Reading an antibody interface on a DUF1918 protein

The target, a DUF1918 domain-containing protein from Streptomyces: MSVNLVVLGKEGQTSEHEGEVVHFVDGKEGQFSYSIDAGALLVWKADPAAATRVEVAYAPHAWIKVSGTRKDS

The starting antibody Fv: VH: EVQLVESGGGLVQPGGSLRLSCAASGFTSSDYWMHWVRQAPGKGLEWVAYINEDFDVTSYADSVKGRFTISADTSKNTAYLQMNSLRAEDTAVYYCARNDYDDDEPGLRPYWGQGTLVTVSS VL: DIQMTQSPSSLSASVGDRVTITCRASQSISDDLAWYQQKPGKAPKLLIYSADTLESGVPSRFSGSRSGTDFTLTISSLQPEDFATYYCQQLRITPFTFGQGTKVEIK

This is the structural model for those sequences.
Amino acid sequence: MSVNLVVLGKEGQTSEHEGEVVHFVDGKEGQFSYSIDAGALLVWKADPAAATRVEVAYAPHAWIKVSGTRKDS
Amino acid sequence: EVQLVESGGGLVQPGGSLRLSCAASGFTSSDYWMHWVRQAPGKGLEWVAYINEDFDVTSYADSVKGRFTISADTSKNTAYLQMNSLRAEDTAVYYCARNDYDDDEPGLRPYWGQGTLVTVSS
Amino acid sequence: DIQMTQSPSSLSASVGDRVTITCRASQSISDDLAWYQQKPGKAPKLLIYSADTLESGVPSRFSGSRSGTDFTLTISSLQPEDFATYYCQQLRITPFTFGQGTKVEIK
Repeated sequence: MSVNLVVLGKEGQTSEHEGEVVHFVDGKEGQFSYSIDAGALLVWKADPAAATRVEVAYAPHAWIKVSGTRKDS
Repeated sequence: EVQLVESGGGLVQPGGSLRLSCAASGFTSSDYWMHWVRQAPGKGLEWVAYINEDFDVTSYADSVKGRFTISADTSKNTAYLQMNSLRAEDTAVYYCARNDYDDDEPGLRPYWGQGTLVTVSS
Repeated sequence: DIQMTQSPSSLSASVGDRVTITCRASQSISDDLAWYQQKPGKAPKLLIYSADTLESGVPSRFSGSRSGTDFTLTISSLQPEDFATYYCQQLRITPFTFGQGTKVEIK
């Protein structure tokens, strides 16, 4: 398991104690990593046959915590 | 050999409480999480709660928020579900489940216990 | 929440038939899908995890596949012991939702 993330469950919802837990699990589709750019969280996917690409991005207020493999530039 | 064993089910009146336990043994993965899944008589499977100790998060189905609390004691390899303010609709078989990530196998591999019956009835 | 649309809700088939059961996820879940078999009075039994990885001890007549957000469980030659209800579950984002189930009857 490469990236774990807590995001807000609904648009506009505050960050009380309610978030969705998302797992980006390494597998046949590729390897996952994350980076933080000006507060935005980027989840990257490295495909064995292709260049690393952003899989998903979260705005600065849309995520609460993250763990896992940090992307090297 | 891996094993999950649930206990603590029984008959309780509405408004009562029960504490379920799930003892895990034989697991070697360090990347995992624990959760509870229930099945009411004649119904499908419903995810109830989740805990990931390493990431320090818990999550609950809307139907149980504020009434149920999941916790874990990693020194005993045991997860718990504290169920308060029980209602008739909480009547179900409660399964403990564990999802492991293994470097030798792609993706998450789920494991299940045998279940413990909770009956909420007057 | 990710909705898992499982079809059909039930089916009847003869021994030896090829049976397919589908689940469609309402958004991408990558390969984070498991298939379970459940017989009356028993806990669910894992058949397939990671969309297409066969669990140890499960007969090779069972297979899983993925095309985008469409997932398929196939039983290549239905056996009498395959009478059961089958569920899919996504494991990407909480709540880790299940399909509503498919009851397979042998006729």

Binder residues are marked HC (heavy chain) or LC (light chain), and unmarked residues are the target's. Numbering is sequential along each chain rather than by an antibody scheme. All structures and binding outcomes here are computed, with no measurements behind them.

The site centers on the strand from E20 to V25. At the start, CDR-L3 hydrogen bonds to its backbone, CDR-H2 reaches across to V6 and K65, and CDR-H3 lies near V25 and K28. Each variant is made from and compared with the reference, the best design so far.

Is HC D54->N / HC D100->V / LC D32->Y a stronger binder than the starting design, or a weaker one? Neither HC aspartate has a steady contact, and LC D32 grazes H23 and V25.

Prediction: A weaker one. LC Y32 packs along H23 to V25 and hydrogen bonds to the V25 backbone, but HC F55 loses N4, L5 and V6. That lost packing may outweigh the gain.

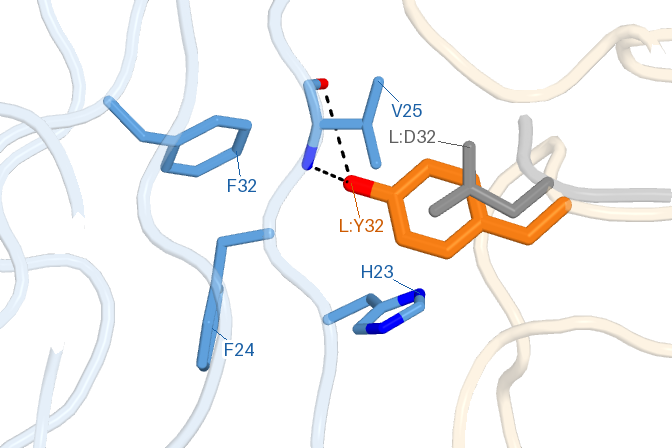
LC D32->Y beside H23, F24 and V25, with the old side chain gray, the new one orange and target residues blue. The close-ups each come from a single predicted structure, whose polar contacts are dashed; the discussion ignores those that don't recur across predictions.

Does HC D31->E / LC D32->Y / LC T94->L lose or gain affinity? HC D31 has no stable contact, LC D32 brushes the strand, and LC T94 packs against V21 and bonds to its backbone.

Prediction: It loses a great deal. No reliable bound arrangement emerges, so contacts cannot explain why. Losing the threonine's hydroxyl is one possibility.

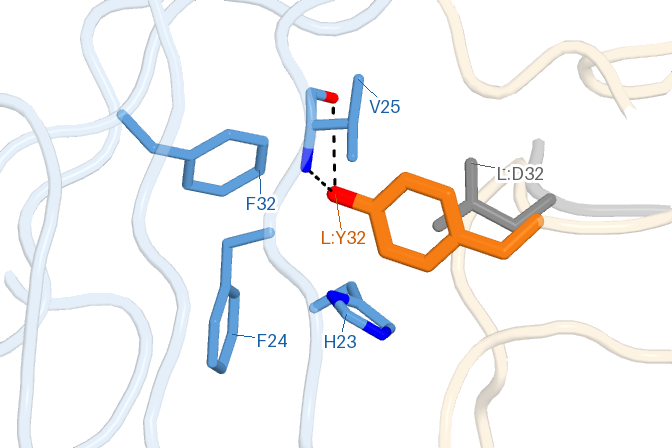
LC D32->Y with H23, F24, V25 and F32.

Does HC D31->V / HC W33->N / HC Y101->R leave affinity intact? HC W33 rests on H23, HC Y101 lies against M1, V25 and D26, and HC D31 has no regular partner.

Prediction: No, affinity drops. HC R101 hydrogen bonds to S2, while HC V31 and HC N33 make no lasting contact. The polar replacements probably cannot make up for two aromatic surfaces.

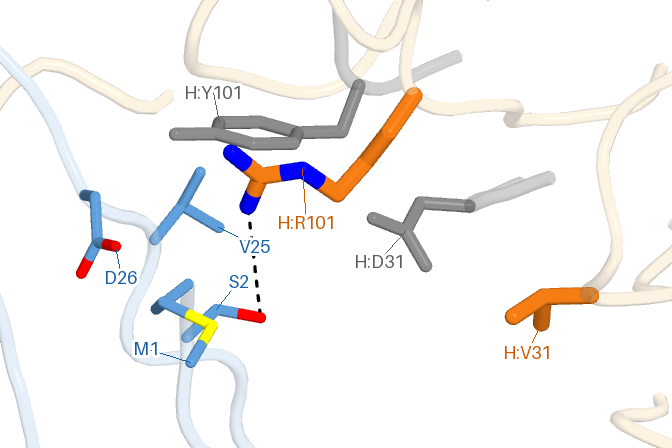
HC Y101->R and HC D31->V with M1, S2, V25 and D26.

How would HC D56->P / HC Y101->F / LC R92->H change engagement? HC D56 has a backbone hydrogen bond with K65, HC Y101 covers M1, V25 and D26, and LC R92 bonds to the H23 backbone and touches F24.

Prediction: It strengthens engagement and becomes the reference. The hydrogen bonds at HC 56 and LC 92 survive, LC H92 adds packing on V22, and HC F101 keeps V25. Proline may also stiffen CDR-H2, though no replacement can be credited alone.

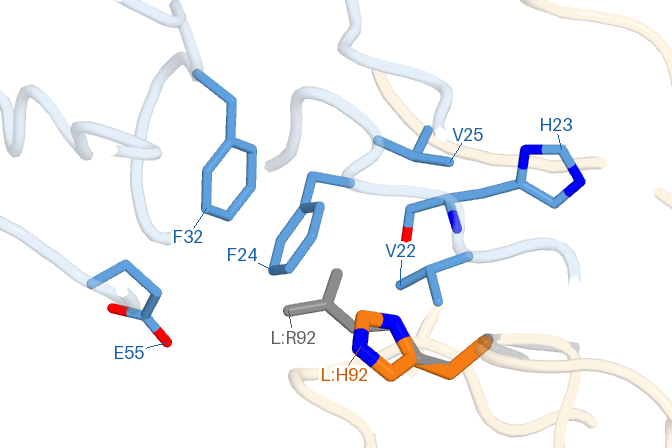
LC R92->H with V22, H23 and F24.

Is HC F55->M / LC S30->Y / LC D32->Y stronger or weaker than the reference? HC F55 covers N4 to V6 and K65 to S67. LC S30 just reaches F32, and LC D32 skims H23 and V25.

Prediction: Stronger, and all three replacements carry forward. LC Y30 packs against F24, E29, F32 and E55 and hydrogen bonds to E55. LC Y32 covers F24 and V25 and bonds to the V25 backbone, while HC M55 retains much of the old packing. The tyrosines seem to suit an aromatic patch with polar edges, although LC Y32 also appears in weaker variants.

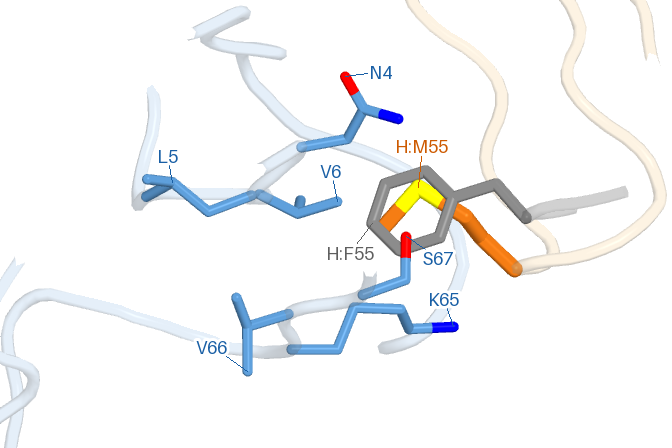
HC F55->M with N4, V6, K65 and V66.

Would HC M55->L / HC P56->D / LC Y30->S lose or gain affinity? HC M55 sits on N4, V6, K65 and V66, HC P56 contacts H17 and K65, and LC Y30 occupies the F24 and F32 patch.

Prediction: It loses heavily. HC L55 touches more residues than methionine does, but LC S30 leaves its patch, HC D56 misses H17, and CDR-H2 loses bonds to the H17 and G19 backbones. These losses likely dominate.

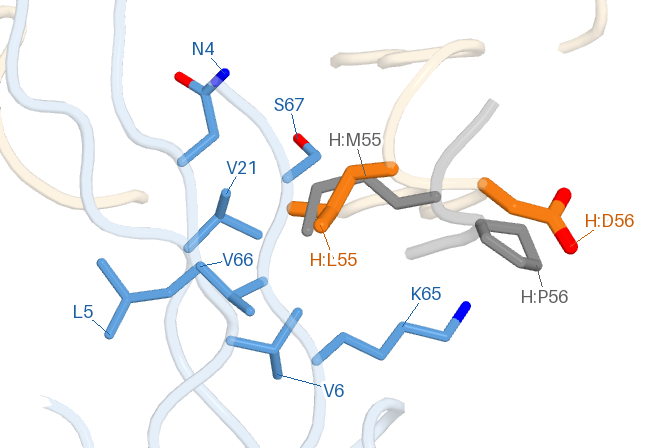
HC M55->L and HC P56->D with N4, V6, K65 and V66.

Is affinity preserved by HC V57->T / HC S59->T / HC P106->H? HC V57 touches V6 and V21, HC S59 bonds to the G19 backbone, and HC P106 meets V25.

Prediction: Yes, it is about the same, and the reference stays. HC T57 keeps V6 and HC T59 keeps the G19 bond, while HC H106 has no steady contact. The similar shape and retained hydroxyl probably soften the change.

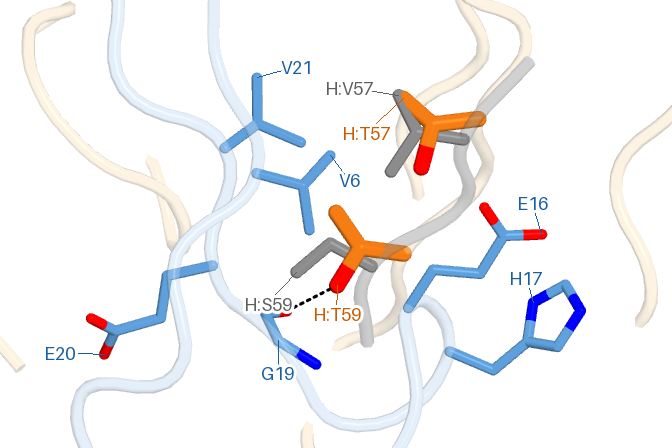
HC V57->T and HC S59->T with V6, G19 and V21.

What does HC T58->Q / HC S59->G / LC I93->V do to engagement? HC T58 bonds to the H17 and G19 backbones, HC S59 to that of G19, and LC I93 leans on V22.

Prediction: It leaves engagement roughly unchanged and is not kept. HC Q58 still pairs with the H17 backbone and LC V93 still meets V22. The G19 bonds vanish, suggesting they are dispensable here.

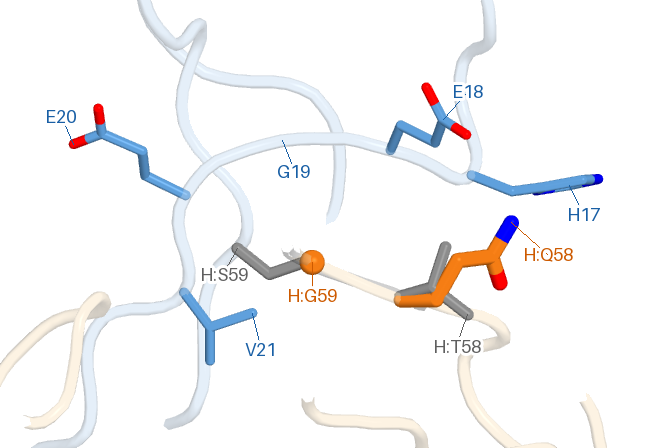
HC T58->Q and HC S59->G with H17, E18 and G19.

Which better describes HC P56->S / LC H92->R / LC I93->Y, stronger or weaker? HC P56 contacts H17 and K65, LC H92 holds the H23 backbone and F24, and LC I93 touches V22.

Prediction: Weaker. LC Y93 keeps V22, but LC R92 retains only its backbone pairing with H23. HC S56 makes glancing contacts and neighboring HC M55 loses most of its packing, as might happen if the loop loosens without proline.

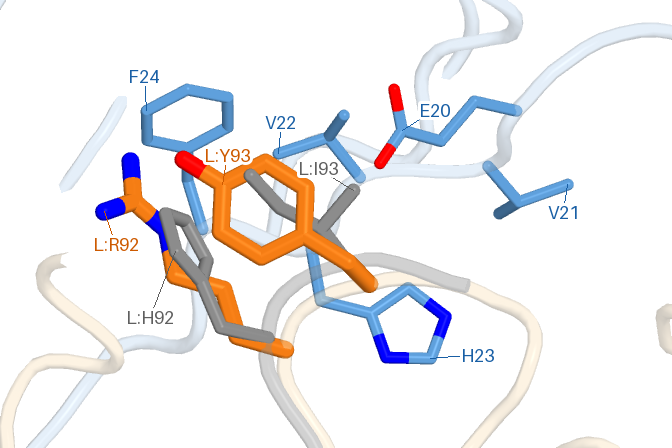
LC H92->R and LC I93->Y with V22, H23 and F24.

Does affinity rise or fall with HC W33->E / HC Y50->K / LC T94->N? Both HC rings rest on H23, with HC Y50 also bonding to it and touching V21. LC T94 grips V21.

Prediction: It falls sharply. HC E33 hydrogen bonds to H23, HC K50 touches V21, and LC N94 preserves the V21 contacts. Replacing the aromatic cover on H23 with charged groups, which are costly to shield from water, is a plausible cause.

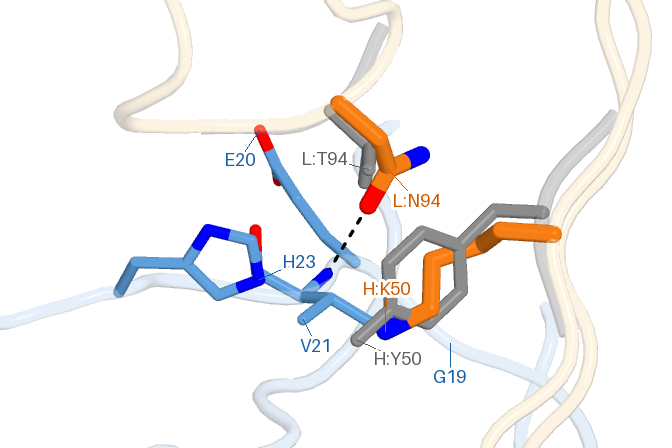
LC T94->N and HC Y50->K with E20, V21 and H23.

Does HC E105->A / LC Y30->T / LC I93->L leave affinity intact? HC E105 has no steady partner, LC Y30 spans F24, E29, F32 and E55, and LC I93 meets V22.

Prediction: No, it drops. LC T30 loses the patch and LC L93 only skims the strand. New polar contacts to E20 form elsewhere but apparently do not repay the lost packing.

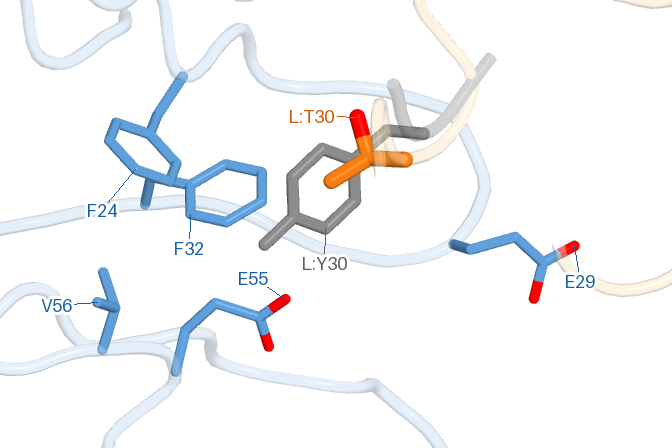
LC Y30->T with F24, E29, F32 and E55.

How would HC N99->D / HC G107->E / LC F96->L alter engagement? Neither HC residue contacts the target consistently, and LC F96 packs against H23.

Prediction: It strengthens engagement, making this the reference. None of the new residues has a steady contact. Elsewhere, HC W33 gains V21, and E20 gains a hydrogen bond from HC S59 and a salt bridge from HC K65. The effect may be indirect, and the contacts do not settle its cause.

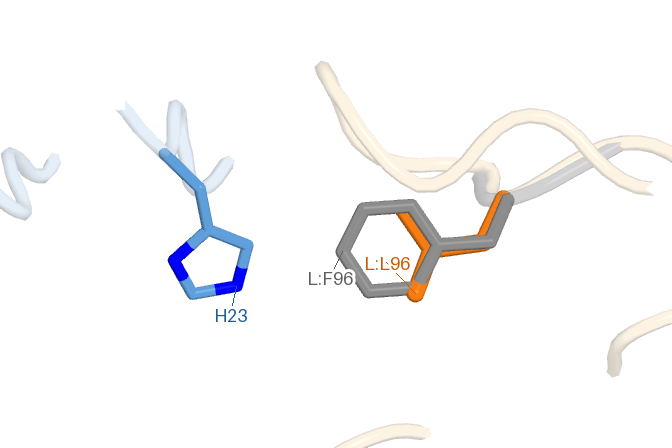
LC F96->L beside H23.

Is HC V57->W / LC Y32->R / LC T94->K the stronger binder or the weaker? HC V57 touches V6 and V21, LC Y32 holds F24 and V25, and LC T94 now bonds to E20 as well as V21.

Prediction: Much the weaker. The binder shifts, with HC W57 reaching G19, LC R32 keeping only V25 packing, and LC K94 bonding to H23. HC W33 and HC Y50 lose key contacts, perhaps because the longer side chains disturb the fit.

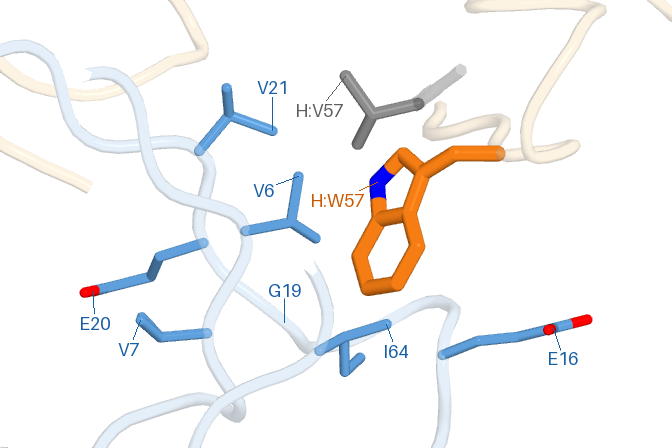
HC V57->W with V6, G19 and V21.

Does HC Y50->F / LC D31->W / LC T94->A lose or gain affinity? HC Y50 covers V21 and H23 and bonds to H23, LC D31 grazes G27 and K28, and LC T94 bonds to E20 and V21.

Prediction: It loses substantially. LC W31 adds packing on K28 and E29, but HC F50 cannot bond to H23, and LC A94 keeps only backbone pairing with V21. The two missing hydroxyls are likely contributors.

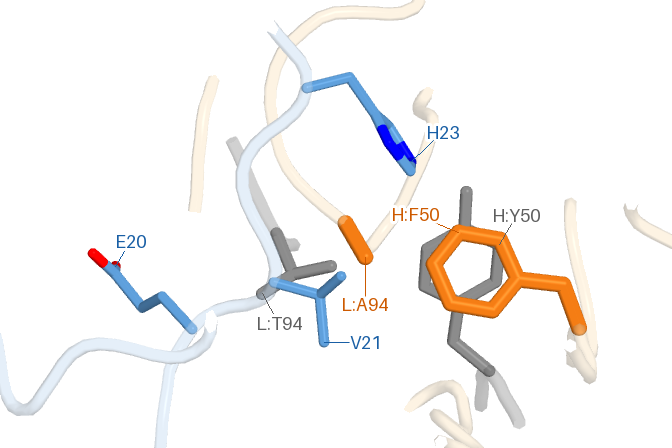
HC Y50->F and LC T94->A with E20, V21 and H23.

Does affinity hold with LC Y30->L / LC D52->H / LC L91->I? LC Y30 engages F24, F32 and E55, LC D52 forms a salt bridge with K28, and LC L91 brushes H23.

Prediction: No, it declines. LC L30 touches F24 and E29 but misses F32 and E55, LC H52 loses the salt bridge, and LC I91 changes little. Either loss could be responsible.

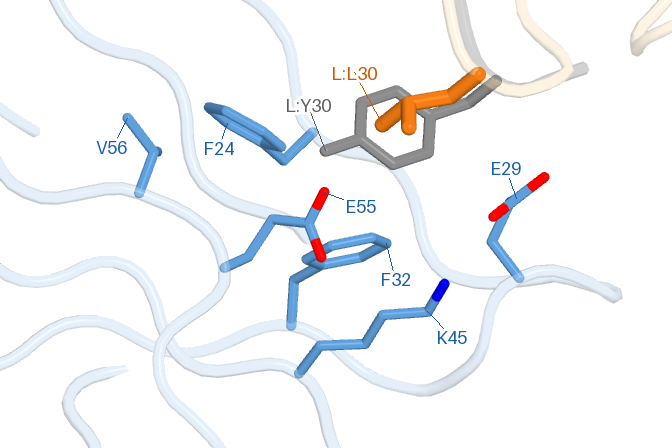
LC Y30->L with F24, E29, F32 and E55.

How does engagement respond to HC Y50->L / HC P56->V / LC I93->V? HC Y50 holds V21 and H23, HC P56 contacts H17 and K65, and LC I93 sits on V22.

Prediction: It weakens. HC L50 hardly reaches its partners, and HC V56 keeps the K65 bond but loses H17. LC V93 retains V22 and is tolerated in an earlier variant, so the HC replacements are the likelier cause.

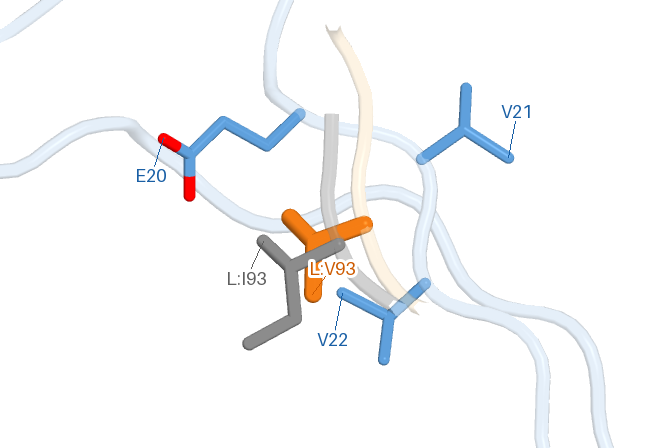
LC I93->V with E20, V21 and V22.

Is HC F101->G / LC I93->V / LC T94->I stronger or weaker? HC F101 lies against S2, N4 and V25, LC I93 touches V22, and LC T94 bonds to E20 and V21.

Prediction: Far weaker. LC V93 keeps V22, but HC G101 loses all the ring's contacts. LC I94 retains packing and backbone pairing with V21 without the hydroxyl's bonds, and E20 loses its HC partners too. Both the empty space and the lost polar contacts probably count.

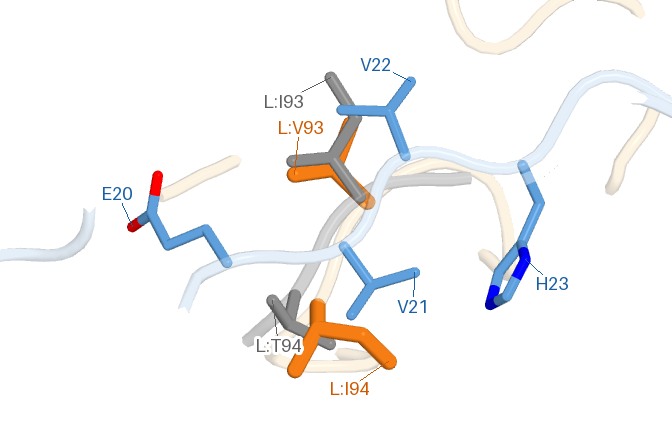
LC T94->I and LC I93->V with E20, V21 and V22.

The best design overall carries HC F55->M / D56->P / N99->D / Y101->F / G107->E and LC S30->Y / D32->Y / R92->H / F96->L. It is predicted to bind far better than the start, with a confidently modelled interface.

Its sequence: VH: EVQLVESGGGLVQPGGSLRLSCAASGFTSSDYWMHWVRQAPGKGLEWVAYINEDMPVTSYADSVKGRFTISADTSKNTAYLQMNSLRAEDTAVYYCARDDFDDDEPELRPYWGQGTLVTVSS VL: DIQMTQSPSSLSASVGDRVTITCRASQSIYDYLAWYQQKPGKAPKLLIYSADTLESGVPSRFSGSRSGTDFTLTISSLQPEDFATYYCQQLHITPLTFGQGTKVEIK

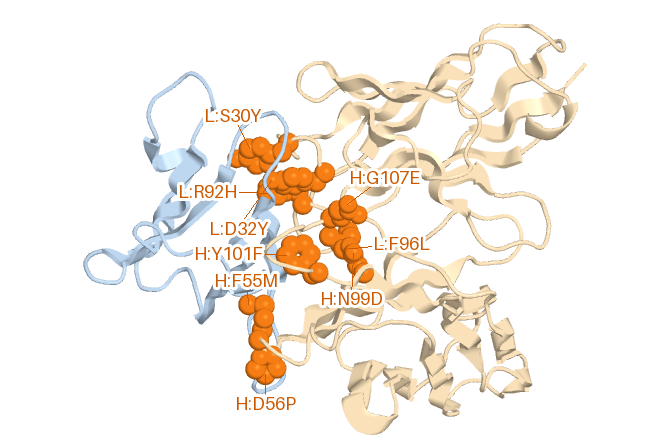
The final complex, target pale blue and binder pale orange, with side chains that differ from the start as orange spheres.

What does this target want from a binder? The predictions favor backbone pairing with V21 and H23 through LC 94 and LC 92, with threonine at LC 94 supplying a small side chain and a hydroxyl. Around that strand they favor rings: HC W33 and HC Y50 over V21 and H23, HC F101 by V25, and tyrosines at LC 30 and LC 32 that cover F24 while bonding to E55 and the V25 backbone.

The favored design also places methionine at HC 55 over V6, proline at HC 56 beside H17, and complementary charges opposite K10, E20, K28 and E29. HC 57 to 59, HC 106 and LC 93 allow some variation.

The predictions argue against replacing LC T94, shrinking LC Y30, or trading the central rings for small or charged residues. Because replacements come in groups, these preferences are inferred from recurring patterns rather than isolated effects.